User: A tyrosine in a loop of the target, a Bacteroidota NAD(P)H-dependent oxidoreductase, offers a binder both an aromatic ring and hydrogen bonds. I want to explore the site around it with a 68-residue helical minibinder.

Target: MNRAAKGIIILGSARNDGNAARLAADLAALSACPVVDLSNYHIGFYDYAHSYSANDDFRPLMEMLIGGYEHWLMATPVYWYAMSAPMKVFFDRLTDLLTIEKGLGRQLRGKALSVATVSNGDHLGDAFWLPFSSTAQYLGMSFKGGLHTEPGATSSITLSRFLQQTGFPLQLGRR

Starting binder: DDEDDDEIYDEMHDLAEDFSRASKAIQKYRRLRESGSANAASDERLRRLQAARQRAVREAREADERFS

Computed backbone of the complex, before any changes:
């Protein structure tokens, strides 16, 4: 049908030079997909009155992500058995797509969501993944899977296999 | 010297890269406003950049719809 589904890596990290940023860069190199670093944008907390700063970037960022990409790969460290605070703020703001931005929210239907995370040691249970898979389901997206990695210990073969298994773009070398 | 990769890159626009470049420019003018140094010219440049960023998203979406 379409040639290749367009993918984008969405990085939610407290540190631009940390392990999650390295994971996102490794995935970008293997996929040739762009990275959006949430720390470069002003995204305020969800507000029940929908009263956001004129400088708030969430809506234009959503228009770009929804309009341009079919597969969102979330990249986050693990903090206290959960996604990072920047990633959680992003997810909380998805609530706007159910209320004041329903038109954008309907365009999420059929898109794919995958998650890659990094921490020392894999102590993650179902509770870590459930917010991602349940949110995807509620928004009409397809959750394609999650991968836990360790700093400096996860091979490119493991990352490539994950991209292949989830259907996220994987660039094969050519000679 | 001729950078063929740069020319190819210019012809094959990446929406996320264009969005990020516009957003960086927007941030410069937001800082000017926050510092109290903005004027009518810099405010107009900010509005034009915001509109251009939004237009790039719309044009990319419309192009995809034509090819789907």
């Amino acid at each position: 049908m379409n040639r290749a589904a367009k993918g984008i890596i969405i990085l939610g990290s407290a540190r631009n030079d940390g392990n999650a940023a390295r994971l996102a860069a490794d995935l970008a190199a293997l996929s040739a997909c762009p990275v959006v670093d949430l720390s470069n944008y002003h995204i305020g907390f969800y507000d029940y009155a929908h009263s956001y700063s004129a400088n708030d970037d969430f809506r234009p960022l959503m228009e770009m992500l929804i309009g341009g990409y079919e597969h969102w790969l979330m990249a986050t460290p693990v903090y206290w058995y959960a996604m990072s605070a920047p990633m959680k703020v992003f997810f909380d703001r998805l609530t706007d797509l159910l209320t004041i931005e329903k038109g954008l929210g309907r365009q999420l239907r059929g898109k794919a969501l995958s998650v890659a995370t990094v921490s020392n040691g894999d102590h993650l249970g179902d509770a870590f993944w459930l917010p991602f898979s349940s949110t995807a389901q509620y928004l009409g997206m397809s959750f394609k899977g999650g991968l836990h990695t360790e700093p400096g210990a996860t091979s490119s073969i493991t990352l490539s296999r994950f991209l292949q298994q989830t259907g996220f773009p994987l660039q094969l070398g050519r000679r | 010297d001729d950078e063929d990769d740069d020319e190819i890159y210019d012809e094959m626009h990446d929406l996320a890269e264009d969005f990020s470049r516009a957003s960086k420019a927007i941030q410069k003018y937001r800082r000017l406003r926050e510092s109290g140094s903005a004027n009518a010219a810099s405010d107009e440049r900010l509005r034009r950049l915001q509109a251009a960023r939004q237009r790039a998203v719309r044009e990319a979406r419309e192009a995809d719809e034509r090819f789907s």

Model: That is the target's Tyr69, which meets the binder's first helix. All structures and binding outcomes here are computed from modelled complexes, not measured.

User: The binder's Gln27 hydrogen-bonds to the target's Asn40 backbone, Val57 rests on Glu63 and Met64, and Phe67 grazes Asn2. How does Q27R+V57I+F67Y compare with the start?

Model: It is predicted to bind more tightly and becomes the parent sequence. Arg27 bonds to the target's Ser39 backbone and lies against Asn40, Ile57 extends its packing to Pro60, and Tyr67 brushes the target's N-terminal stretch. Fuller nonpolar packing may help, but no single edit can take the credit.

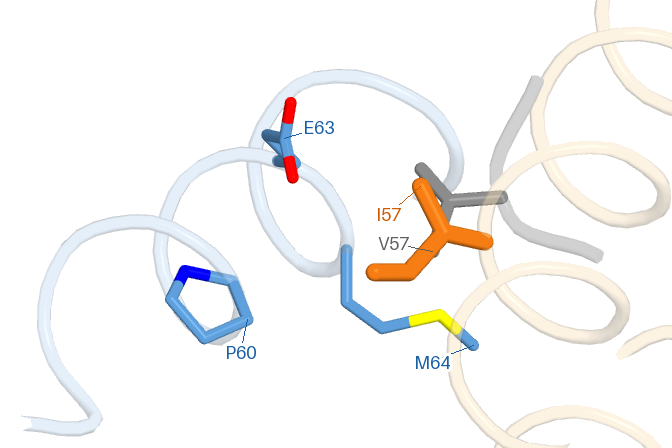
V57I beside the target's Pro60, Glu63 and Met64, with the old side chain gray, the new one orange and target residues blue. These views use one predicted model apiece and draw its polar contacts as dashes; the discussion ignores those that don't recur across predictions.

User: Gln54, in the binder's second helix, now only skims the target's Pro60 and Glu63. Would Q54R leave binding unaffected?

Model: Yes, essentially unaffected in the prediction, so Gln54 stays. Arg54 finds no lasting partner, although the target's Glu63 offers an opposite charge.

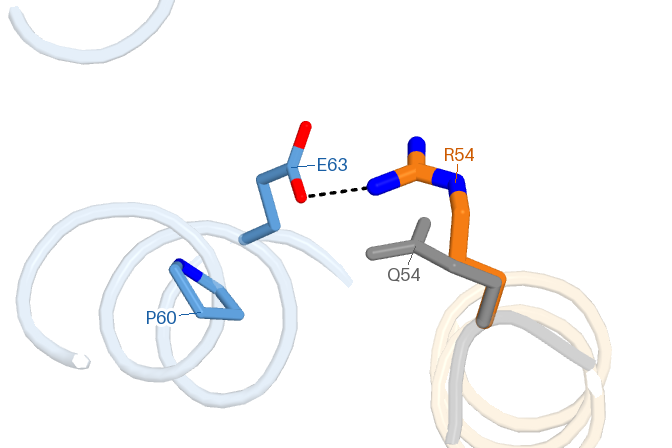
Q54R with the target's Pro60 and Glu63.

User: Ser20, in the first helix, hydrogen-bonds to the target's Tyr41. Would you expect S20D to destabilise the complex?

Model: No, the complex is predicted to be stabilised, and the edit joins the parent sequence. Asp20 keeps the Tyr41 bond, adds bonds to the target's Asn40 and Asp37 backbone, and packs against Val36. A carboxylate can accept hydrogen bonds from several directions, which probably suits this cluster of donors.

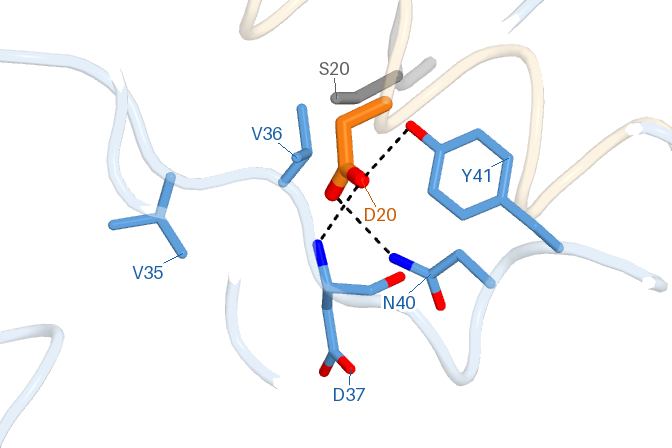
S20D among the target's Val35, Val36, Asp37, Asn40 and Tyr41.

User: The binder's Leu15 makes only glancing contact with the target's Met64. Describe how L15F binds relative to the parent sequence.

Model: Much more weakly, by prediction, so Leu15 remains. The binder shifts: Phe15 makes a backbone hydrogen bond to the target's Tyr69, while the binder's Met12 loses its hold on Gly68 and Tyr69. The ring may be too bulky for the original seating.

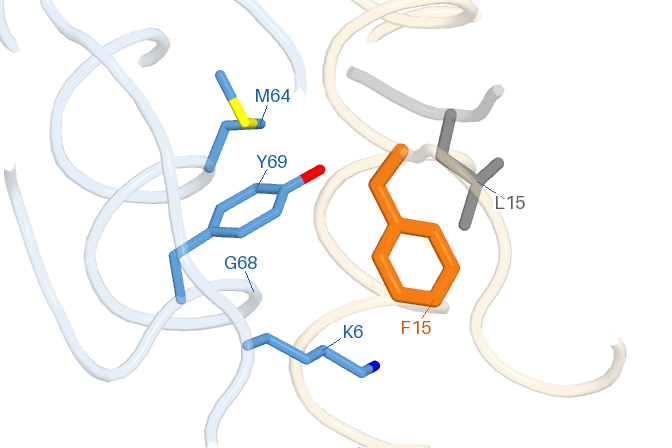
L15F near the target's Lys6, Met64, Gly68 and Tyr69.

User: Glu17, on the same helix, has no stable contact with the target. Is it true that E17W would make no difference?

Model: No, predicted binding drops sharply, and the edit is discarded. Trp17 finds no steady partner either, while the binder's His13 leaves the target's Cys33 and Pro34, and Arg27 loses its Ser39 bond. The large ring may disturb the helix's placement indirectly.

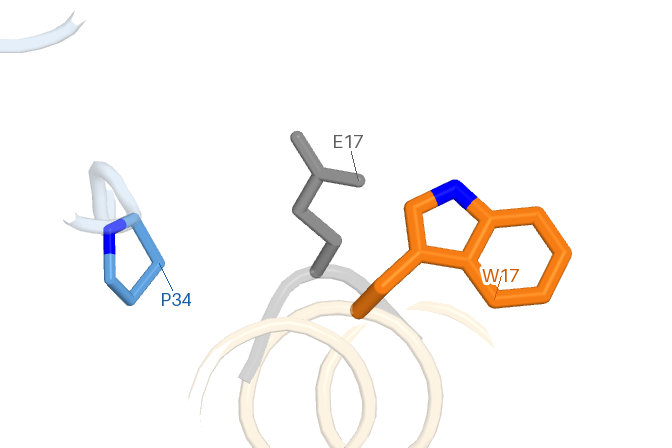
E17W with the target's Pro34.

User: Near the binder's C-terminus, Tyr67 now lies against the target's Arg3. Is Y67E likely to destabilise the complex?

Model: Yes, the model indicates a large destabilisation, so Tyr67 is kept. Glu67 hardly reaches Arg3 despite their opposite charges, and the binder's Met12 again loses Gly68 and Tyr69. Aromatic packing seems more useful here than a negative charge.

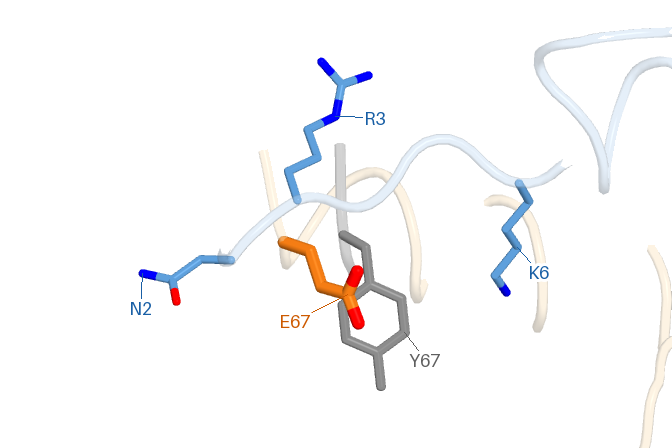
Y67E near the target's Asn2, Arg3 and Lys6.

User: The binder's Leu15 grazes the target's Met64, Lys24 leans on Asn40, and Ile57 covers Pro60, Glu63 and Met64. How does L15T+K24M+I57L fare?

Model: It is predicted to bind far more weakly, and none of these edits is retained. The model cannot place this variant reliably, so there are no new contacts to interpret, and the loss cannot be assigned to one edit.

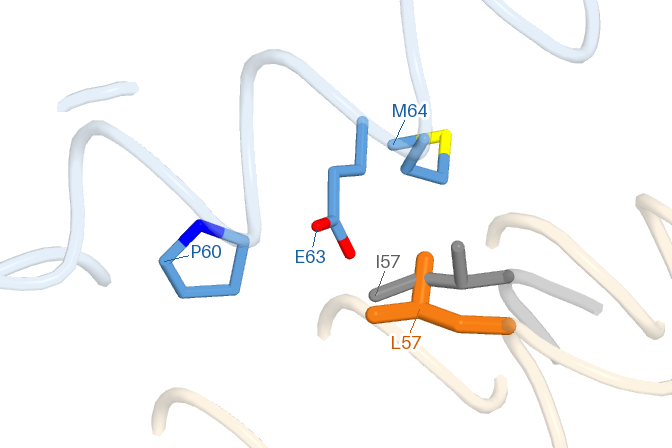
I57L with the target's Pro60, Glu63 and Met64.

User: Asp64, late in the second helix, forms a salt bridge with the target's Lys6 and sits close to Glu70. Would binding be unchanged by D64S?

Model: No, it is predicted to rise, and Ser64 enters the parent sequence. It packs against the target's Lys6 and Gly68, with a backbone hydrogen bond to Lys6, and the binder's Arg61 settles against Gly67. Relieving repulsion from Glu70 and fitting closer plausibly outweigh the lost salt bridge.

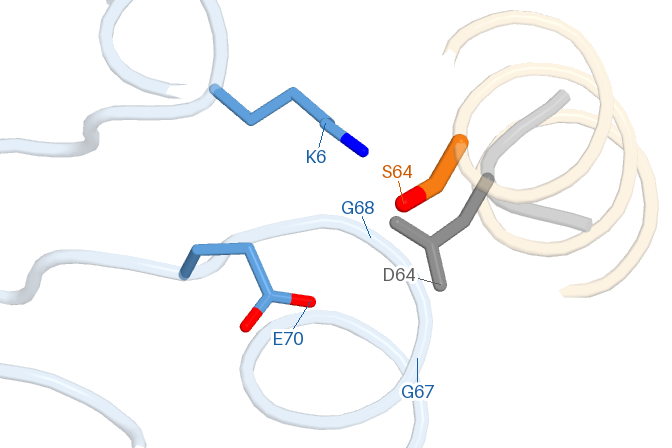
D64S among the target's Lys6, Gly67, Gly68 and Glu70.

User: The binder's Met12 lies on the target's Gly68 and Tyr69, with a backbone hydrogen bond to the latter. Would you expect M12L to loosen the complex?

Model: No, computed stability stays about the same, and Met12 remains. Leu12 preserves those contacts and also touches the target's Lys6. Either nonpolar side chain apparently covers this loop well enough.

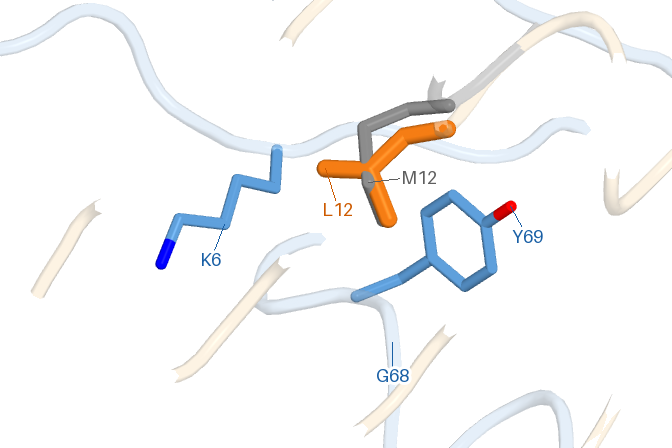
M12L beside the target's Lys6, Gly68 and Tyr69.

User: Next door, His13 rests on the target's Cys33 and Pro34. Describe the binding of H13Y.

Model: It is predicted to bind much as the parent sequence does, and is not adopted. Tyr13 also reaches the target's Ala32, but the binder's Asp20 loses its Val36 and Asp37 contacts. The gain and loss may cancel.

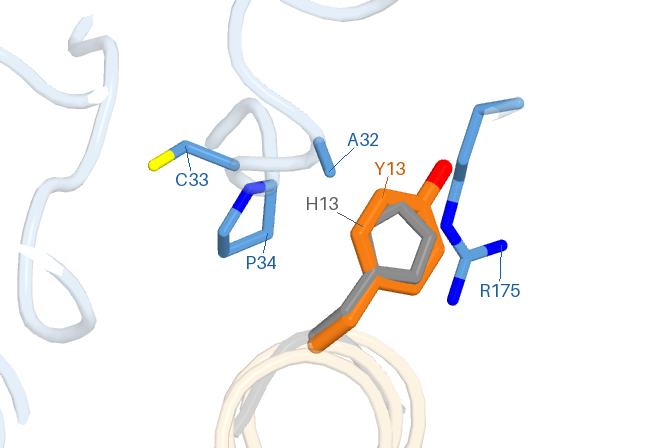
H13Y with the target's Ala32, Cys33, Pro34 and Arg175.

User: Arg61, in the second helix, packs against the target's Gly67 and hydrogen-bonds to Gln107. Is it true that R61L would leave binding as it is?

Model: No, predicted binding falls, so Arg61 stays. Leu61 still touches Gly67, but a hydrocarbon side chain cannot bond to Gln107, which is the likely cost.

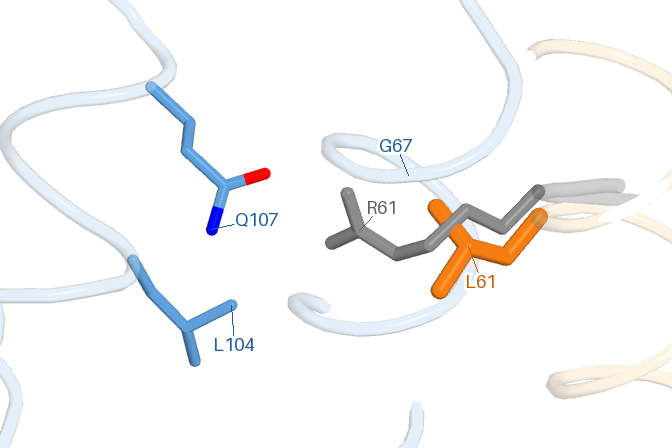
R61L near the target's Gly67, Leu104 and Gln107.

User: The binder's Ala56 just brushes the target's Met64. Would A56D destabilise the complex?

Model: No, stability is expected to hold about level, and the parent sequence keeps Ala56. Asp56 is equally marginal to Met64, so its charge probably stays outside the packed interface.

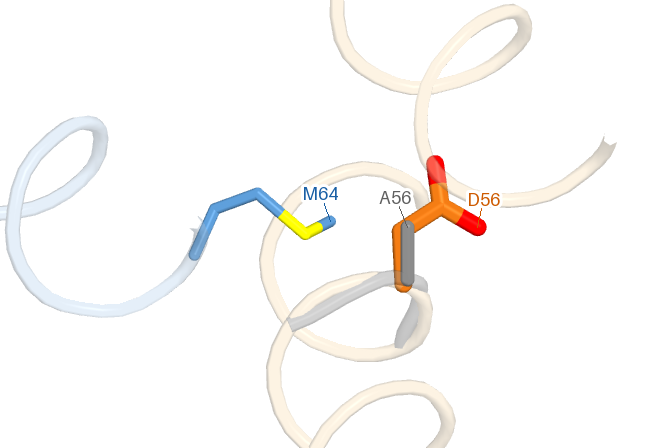
A56D with the target's Met64.

User: Arg30, in the first helix, packs against the target's Asn55, hydrogen-bonds to its side chain and backbone, and forms a salt bridge with Asp57. How does R30H compare?

Model: Predicted binding is about the same, so Arg30 is left in place. His30 retains only the packing on Asn55, and the binder's His13 and Asp20 also shed some contacts. These losses do not explain the level result, though Arg30's polar bonds may simply contribute little.

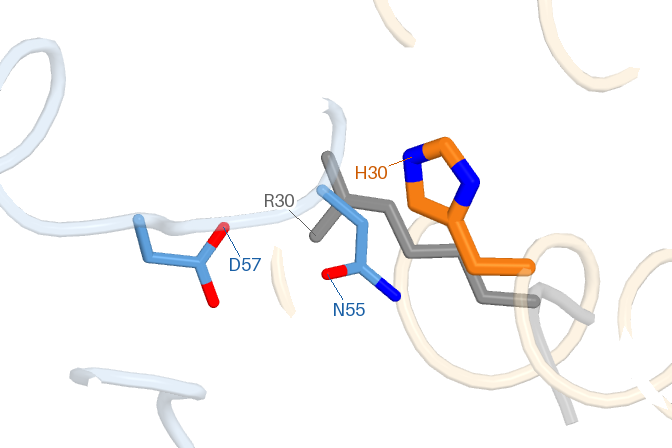
R30H beside the target's Asn55 and Asp57.

User: Early in that helix, Asp6 touches the target's Arg174 and makes a salt bridge with it. Would D6E leave binding unaffected?

Model: Yes, the prediction barely moves, and Asp6 remains. Glu6 touches Arg174 without the salt bridge, suggesting that this peripheral ion pair matters little.

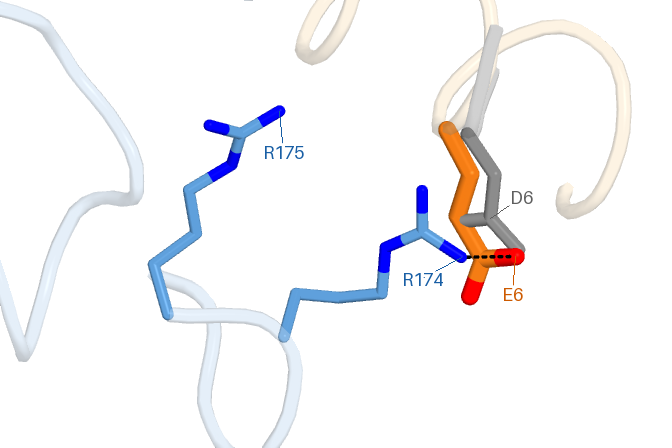
D6E near the target's Arg174 and Arg175.

User: Asp1, at the binder's tip, has no regular target partner. Do you expect D1I to destabilise the complex?

Model: No, modelled stability is much the same, and the edit is not carried forward. Ile1 makes no persistent contact either, which probably explains the indifference.

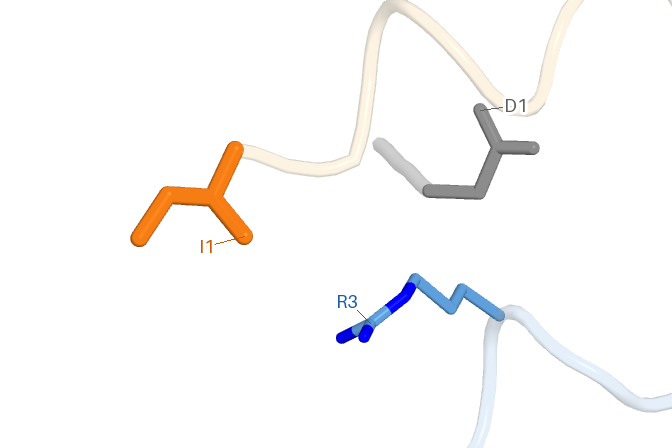
D1I near the target's Arg3, with the old binder laid onto the new pose.

User: Ala16, midway along the first helix, sits against the target's Pro34. Describe how A16G binds.

Model: It is predicted to bind more tightly and becomes the parent sequence. Gly16 makes a backbone hydrogen bond to the target's Tyr69, while the binder's Glu17 now packs on Pro34 and bonds to the Val35 backbone, and Arg27 meets Tyr41. Glycine usually costs helix stability, but removing the methyl may let the helix nestle closer. The Tyr69 bond alone is an unlikely explanation, since position 16 also makes it in the L15F, E17W and Y67E variants.

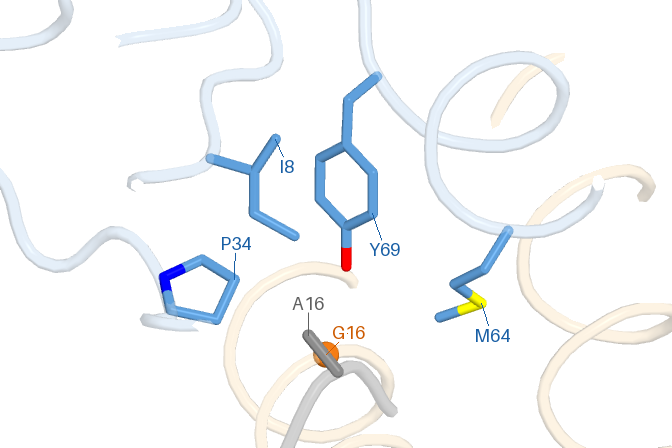
A16G among the target's Ile8, Pro34, Met64 and Tyr69.

User: Arg53, in the second helix, lies on the target's Pro60 and forms a salt bridge with Asp57. Is it true that R53D would not affect binding?

Model: No, predicted binding drops steeply, so Arg53 stays. No trustworthy arrangement of the complex emerges. The edit presumably replaces attraction to the target's Asp57 with repulsion and removes the long side chain covering Pro60.

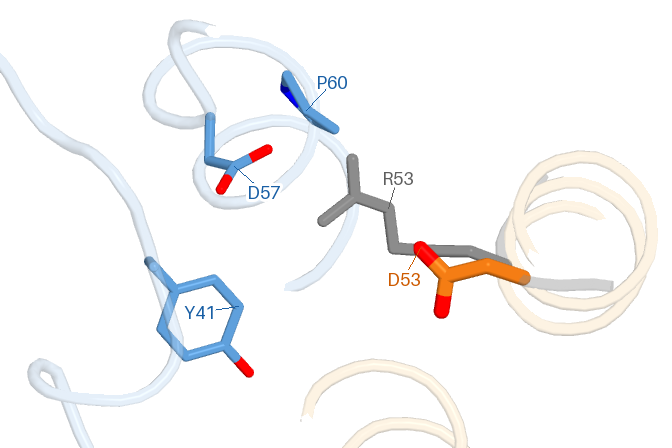
R53D with the target's Tyr41, Asp57 and Pro60, the variant laid onto the earlier design's pose.

User: Which design comes out best overall?

Model: The one carrying A16G+S20D+Q27R+V57I+D64S+F67Y, which has a confidently modelled interface and is predicted to bind far better than the start.

Final binder: DDEDDDEIYDEMHDLGEDFDRASKAIRKYRRLRESGSANAASDERLRRLQAARQRAIREAREASERYS

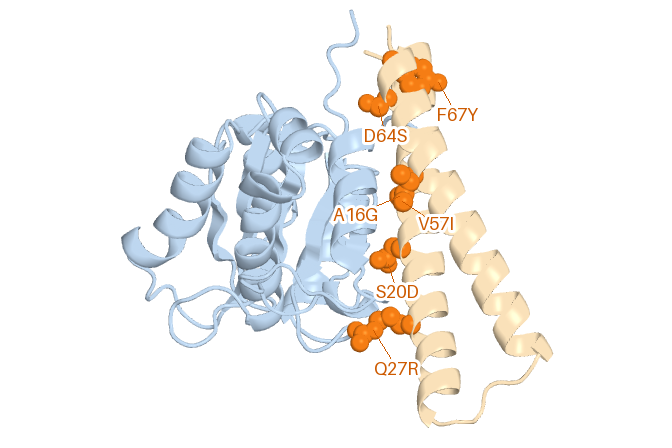
The whole final complex, with the target pale blue, the binder pale orange and side chains that differ from the start as orange spheres.

User: What does this target want from a binder?

Model: The predictions favor nonpolar cover for the target's Pro60 and Met64, supplied by the binder's Ile57 and Phe19, though neither is tested alone. They also favor methionine or leucine at binder position 12, against Gly68 and Tyr69, and glycine at 16, where the helix passes close to the target.

Among polar contacts, they favor aspartate at binder position 20 for the donors of the target's Asp37, Asn40 and Tyr41, arginine at 53 facing Asp57, and a long hydrogen-bonding side chain at 61 for Gln107. Position 64 does better with small, neutral serine near the target's Glu70. Arg27 and Tyr67 belong to the favored set, although their gain is inseparable from that of Ile57.

Binder positions 1, 6, 13, 30, 54 and 56 tolerate the substitutions tried. The predictions disfavor bulky rings at 15 and 17, leucine at 61, and acidic side chains at 53 and 67.